Scientist: This site mixes exposed leucines and methionines with charged and polar side chains, mostly on helices. How can a binder cover the greasy parts while satisfying their polar neighbors? The target is an oxidoreductase/HEAT repeat-containing protein from Gloeobacter kilaueensis, possibly just one domain of it.

Target sequence: MQEDRVRRSVPFVLLAFYIAVLPVRAQSVEQTRIASLSARLSDPDVRSRQQAVTALKYMGAAAKEALPALQNAIERDPDMNVRMGAVRAVGNLKAAAREAVPSLVFALRDNQACLRQVAAMALGLIGPDARGASAALMALRQDSDPLVRHSAEDAIARIGGH

Starting 79-residue minibinder: MSAELARTLDELWLAADEASKEALRKLYPLLQEVEEDGIDPLEISEEDFERRVRRFALDDEDAERIRELFEEVRRRARR

Folding the sequences together gives this model.
């Protein structure tokens, strides 16, 4: 500001943009990592997909950008462990994953009892924003698997869907 | 829960036979409950763990399977 009229003449909006860009650059590196992991969820190698879903599961709120890839894995991945990991990754996002509630409801109908169980748990972790799943969870109270029944009852209580 | 613990649980699941998978289906929500209570799952006291196992296990044999899996989790996490 005091050094040069050209520098002092730099619009405040450019300086504010530069300051804002530094945090965005750090977020961009993290977003690049998330984008790479999201792309690996479509890798033909099941071990690559399993590794990607495991990494996403514990990245916290940053993994929200991977929700479209996680939803696709829940609904379409042929590997039960990839589907289960994707359900758990969505659940770890809690309320930030409310847009994935329809994919979790889809998973409540999986042939694998372990998938139905973790889908109910994930809906419970999302909390009140998962209230749209209440009818599907109520149906699971009659599931053949006792852990599915327990998880459905717990999820109903967490979302407030009597 | 930590990335190391999560990886250990995933490895155990992928290698598990059917009986071990059934026990892992109970161990996972147990450890999640521990974490939600503000306790590090790897630092839970034996007394607290046994109290929780009793709520998840179907019987004493089932509780022993859950306990054995948790001990294996702890062994791998300490390596």
């Amino acid at each position: 500001m005091q050094e040069d009229r050209v520098r002092r003449s730099v619009p405040f909006v450019l300086l504010a943009f530069y300051i804002a860009v530094l945090p965005v650059r750090a977020q961009s590196v993290e977003q690049t990592r998330i984008a790479s992991l999201s792309a690996r969820l479509s890798d033909p190698d099941v071990r690559s997909r399993q590794q990607a879903v495991t990494a996403l599961k514990y990245m916290g709120a940053a993994a929200k950008e991977a929700l479209p890839a996680l939803q696709n894995a829940i609904e379409r991945d042929p590997d039960m462990n990839v589907r289960m990991g994707a359900v758990r990754a969505v659940g770890n996002l809690k309320a930030a994953a409310r847009e994935a509630v329809p994919s979790l409801v889809f998973a409540l109908r999986d042939n694998q009892a372990c998938l139905r169980q973790v889908a109910a748990m994930a809906l419970g972790l999302i909390g009140p924003d998962a209230r749209g799943a209440s009818a599907a969870l109520m149906a699971l109270r009659q599931d053949s698997d006792p852990l599915v029944r327990h998880s459905a009852e717990d999820a109903i209580a967490r979302i407030g869907g009597h | 829960m930590s990335a190391e613990l999560a990886r250990t649980l995933d490895e155990l699941w992928l290698a598990a036979d059917e009986a071990s998978k059934e026990a892992l289906r109970k161990l996972y929500p147990l450890l999640q409950e521990v974490e939600e209570d503000g306790i590090d799952p790897l630092e839970i006291s034996e007394e607290d763990f046994e109290r929780r196992v009793r709520r998840f296990a179907l019987d004493d044999e089932d509780a022993e399977r859950i306990r054995e899996l948790f001990e294996e989790v702890r062994r791998r996490a300490r390596r």

Colleague: We can compare swaps in the binder, testing each against the current lead. Every structure and binding outcome here comes from computation, not measurement.

Scientist: What does R7K do, in the binder's first helix?

Colleague: R7 has no steady target contact, and the swap is predicted to be neutral. Lysine rests against target Y58, but brings no evident advantage, so R7 stays.

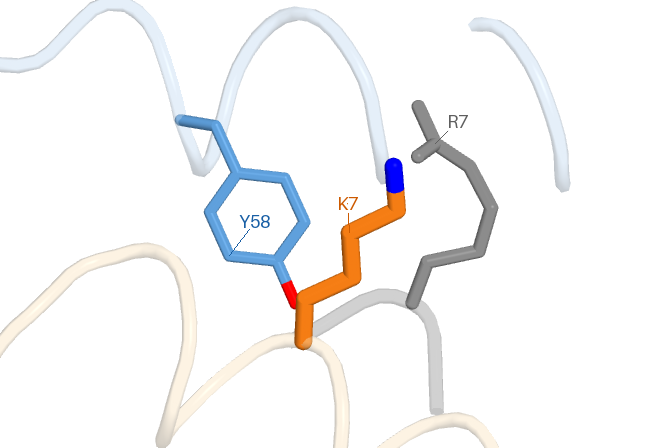
R7K beside target Y58, with the old side chain gray, the new one orange and target residues blue. The close-ups each come from a single predicted structure, whose polar contacts are dashed; some don't hold up in repeat predictions, and the text doesn't count them.

Scientist: And Y28V, in the second helix?

Colleague: Y28 lies against target R88. Valine is predicted to be strongly deleterious, leaving no reliable binding pose. An aromatic ring gives arginine a broad face to lie on, which a short, branched side chain probably cannot supply.

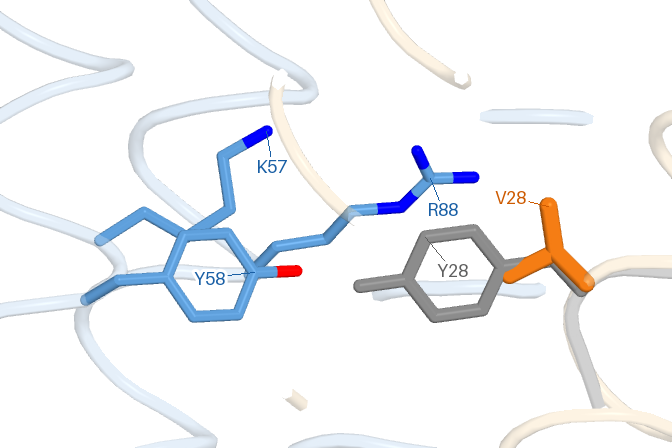
Y28V with target K57, Y58 and R88.

Scientist: Back in the first helix, what about L14Y?

Colleague: L14 sits against target N81. The prediction is strongly deleterious, and the binder cannot be placed with confidence. Tyrosine may be too bulky for the space leucine fills.

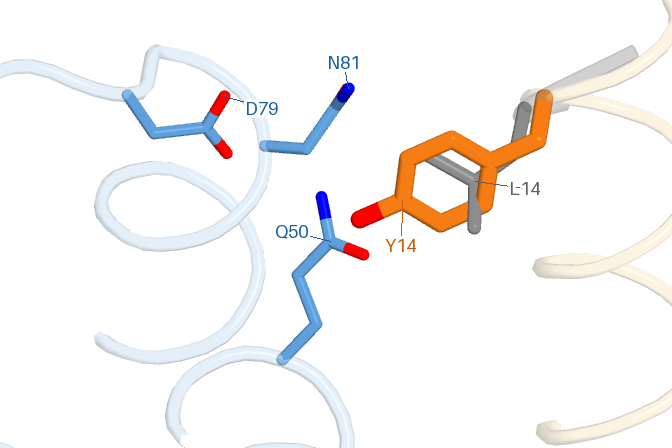
L14Y with target Q50, D79 and N81.

Scientist: How does P29S fare?

Colleague: P29, in the second helix, only grazes target Q117 and M121. Serine is predicted to be plainly deleterious, with an uncertain pose. Such light contacts explain little, though serine may give up proline's rigidity without reaching anything new.

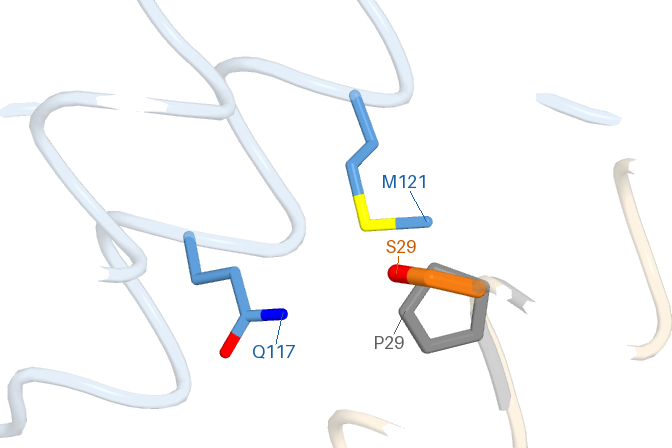
P29S with target Q117 and M121.

Scientist: What happens with R25F and E36D together?

Colleague: Both are in the second helix. R25 packs against target A113, C114, Q117 and L147, hydrogen-bonds to Q117, including through backbone, and forms a salt bridge with D145. E36 pairs with target R158. Together the swaps are predicted to be strongly deleterious, and no dependable pose emerges. Phenylalanine lacks arginine's polar tip and aspartate shortens the acid's reach, so either could be responsible.

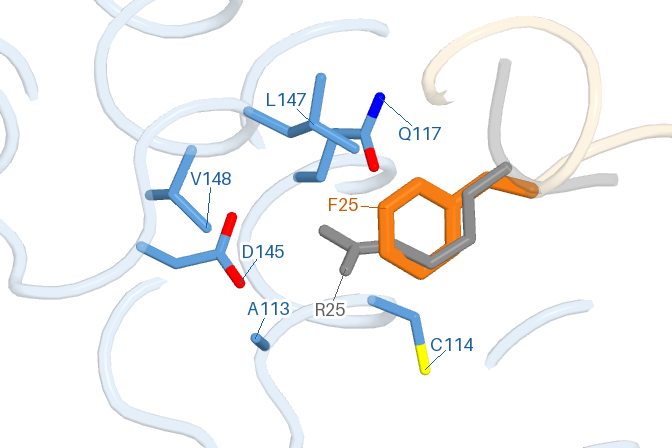
R25F with target A113, C114, Q117, D145, L147 and V148.

Scientist: What about A3L, near the start of the first helix?

Colleague: A3 makes no consistent contact with the target. Leucine is predicted to be clearly beneficial, and this design becomes the current lead. L3 reaches target Y58, probably covering aromatic surface that alanine leaves exposed.

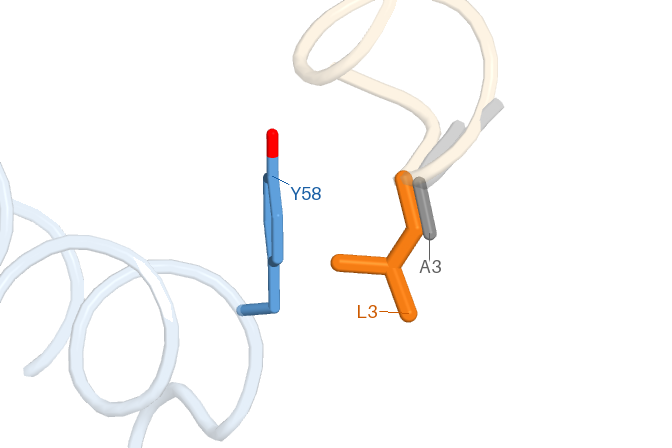
A3L beside target Y58.

Scientist: And L14A?

Colleague: This shortens the leucine touching target N81. It is predicted to be highly deleterious, with no convincing pose. Since both larger and smaller replacements fare poorly, leucine's particular fit seems to matter, either against the target or within the binder.

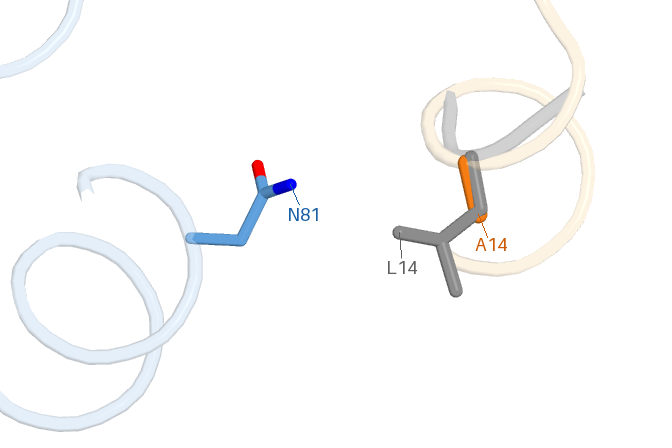
L14A beside target N81.

Scientist: What does D62L do, over in the fourth helix?

Colleague: D62 has no regular partner on the target. The predicted effect is strongly deleterious, and the pose becomes uncertain. Interface contacts don't explain this; the aspartate may support the binder's own fold.

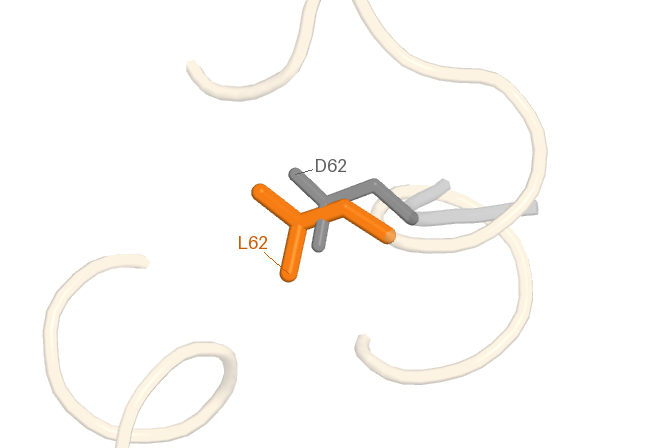
D62L, with no target residue close enough to be drawn.

Scientist: How about R25H?

Colleague: This replaces the arginine linking target Q117 and D145. Histidine is predicted to be severely deleterious, with no trustworthy placement. Being shorter and mostly uncharged, it probably cannot maintain that network.

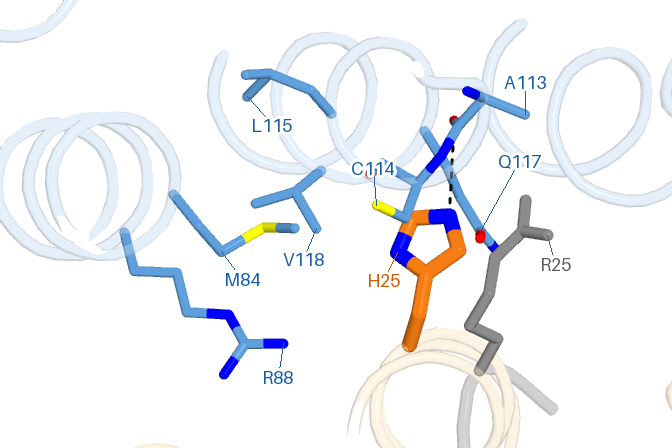
R25H with nearby target residues including R88, A113, C114 and Q117.

Scientist: And R7F?

Colleague: In the current lead, R7 touches target Y58. The swap is predicted to be neutral and is not kept. Phenylalanine contacts target T54 instead, while binder D10 gains packing against target K57. One contact apparently substitutes for another.

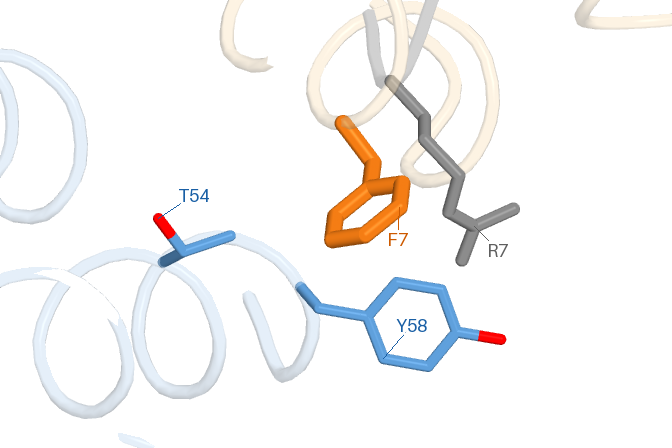
R7F with target T54 and Y58.

Scientist: What if R7K is combined with K26Y?

Colleague: R7 rests on target Y58, and K26, in the second helix, on target L147. The pair is predicted to be clearly beneficial, and both enter the current lead. Each new residue keeps the same partner. Binder F56, in the third helix, also reaches L147, although binder E22 now sits near the like-charged target D145. Tyrosine plausibly covers leucine better than lysine does. R7K alone was neutral in the starting design, which points toward K26Y, but that swap is never tested alone.

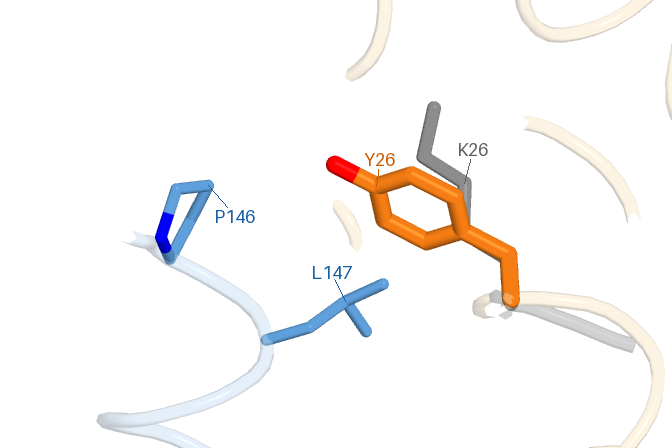
K26Y with target P146 and L147.

Scientist: Then K7F with R25A?

Colleague: K7 touches target Y58, while R25 retains its network around target Q117 and D145. This combination is predicted to be strongly deleterious, without a credible pose. Phenylalanine was tolerated at position 7 earlier, so stripping away the arginine is the likelier cause.

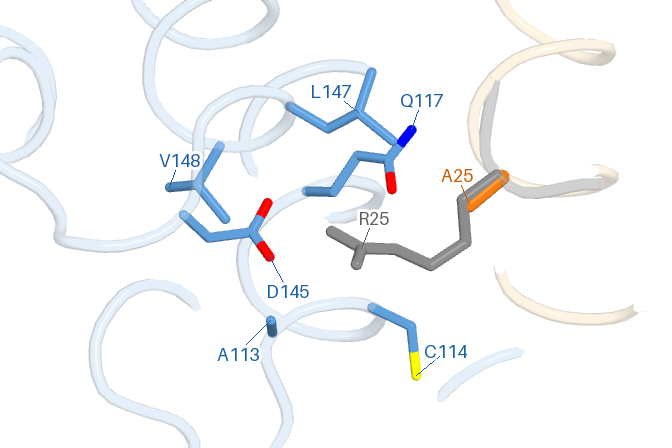
R25A with target A113, C114, Q117, D145, L147 and V148.

Scientist: How does Y28H compare?

Colleague: Y28 now contacts target M121 as well as R88. The prediction for histidine is strongly deleterious, with the binder's placement unresolved. A ring alone seems insufficient: this smaller, more polar one may cover those side chains poorly.

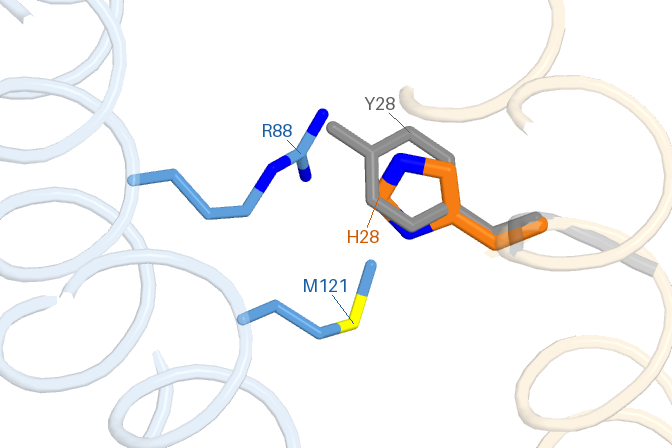
Y28H with target R88 and M121.

Scientist: And R25K?

Colleague: Arginine still bridges to target D145 and bonds with Q117. Lysine is predicted to be highly deleterious, yielding no reliable pose despite keeping the charge. The site probably needs arginine's flat guanidinium group, which can donate hydrogen bonds in several directions while packing against its neighbors.

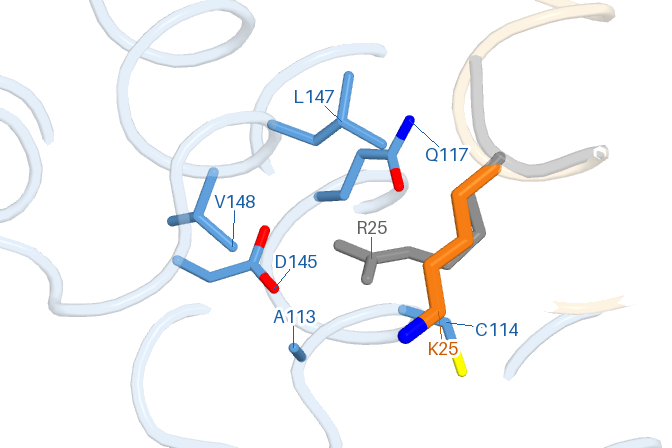
R25K with target A113, C114, Q117, D145, L147 and V148.

Scientist: What about P29Q?

Colleague: Proline still just brushes target Q117 and M121. Glutamine is predicted to be strongly beneficial and joins the current lead. It packs against target M121, L147, H150 and S151, and hydrogen-bonds to S151. Binder Q32 gains contact with target M121 and L125, and binder E33 bonds to target H150, while binder E36 loses its salt bridge to target R158. Removing proline may relax the helix, but serine does that too, so glutamine's reach and amide tip are the likelier explanation.

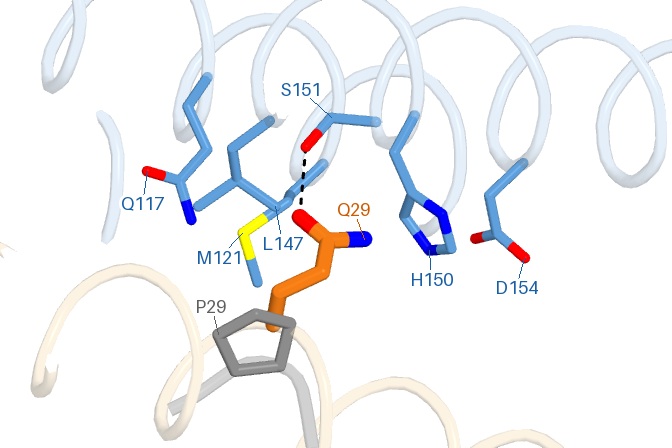
P29Q with target Q117, M121, L147, H150, S151 and D154.

Scientist: And E11A together with Y28H?

Colleague: E11, in the first helix, has no stable target contact, while Y28 lies against target R88. The predicted result is strongly deleterious, with no well-defined pose. Y28H alone did similar damage earlier and could account for this, leaving the effect of E11A unknown.

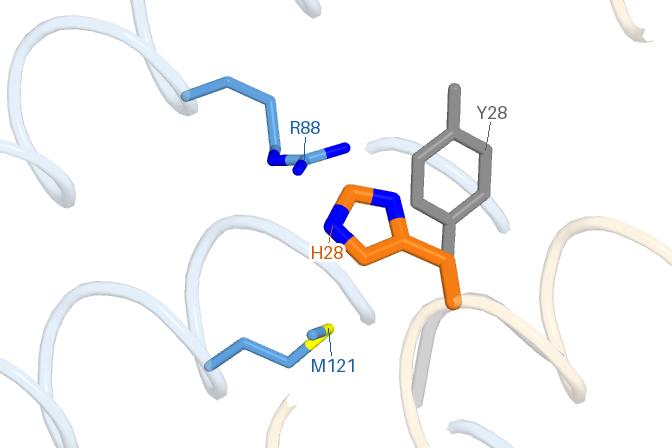
Y28H with target R88 and M121.

Scientist: Which design comes out best overall?

Colleague: The one carrying A3L, R7K, K26Y and P29Q. Its predicted binding is far better than the start's, and its modelled interface is confident.

Final sequence: MSLELAKTLDELWLAADEASKEALRYLYQLLQEVEEDGIDPLEISEEDFERRVRRFALDDEDAERIRELFEEVRRRARR

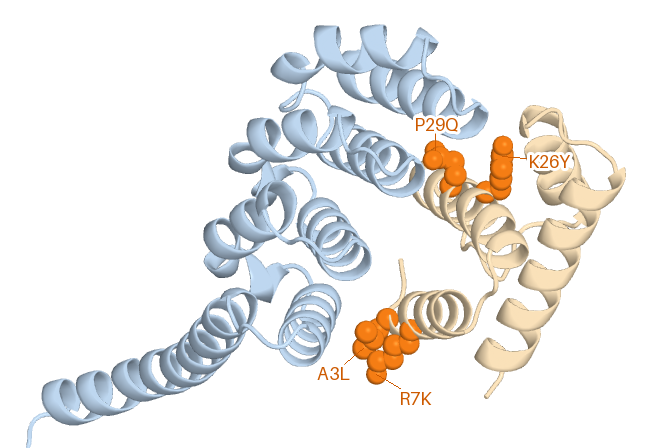
The final complex, with the target pale blue, the binder pale orange and side chains that differ from the start as orange spheres.

Scientist: So what does this target want from a binder?

Colleague: In the binder's second helix, the predictions favor arginine at 25 for target Q117 and D145, tyrosine at 28 against target R88, and a long, polar glutamine at 29 reaching target S151. Tyrosine at 26 probably helps cover target L147. In the first helix, they favor leucine at 3 against target Y58 and leucine at 14 against target N81, while position 7 accepts arginine, lysine or phenylalanine.

The final model also pairs binder D10, E36 and D37 with target K57, K94 and R158, respectively, and places binder W13 against target N81 and M84, though none of these contributions is tested alone. The predictions argue against replacing R25, even with lysine, shrinking Y28, resizing L14, putting serine at 29, or putting leucine at 62, even though that position lies away from the interface.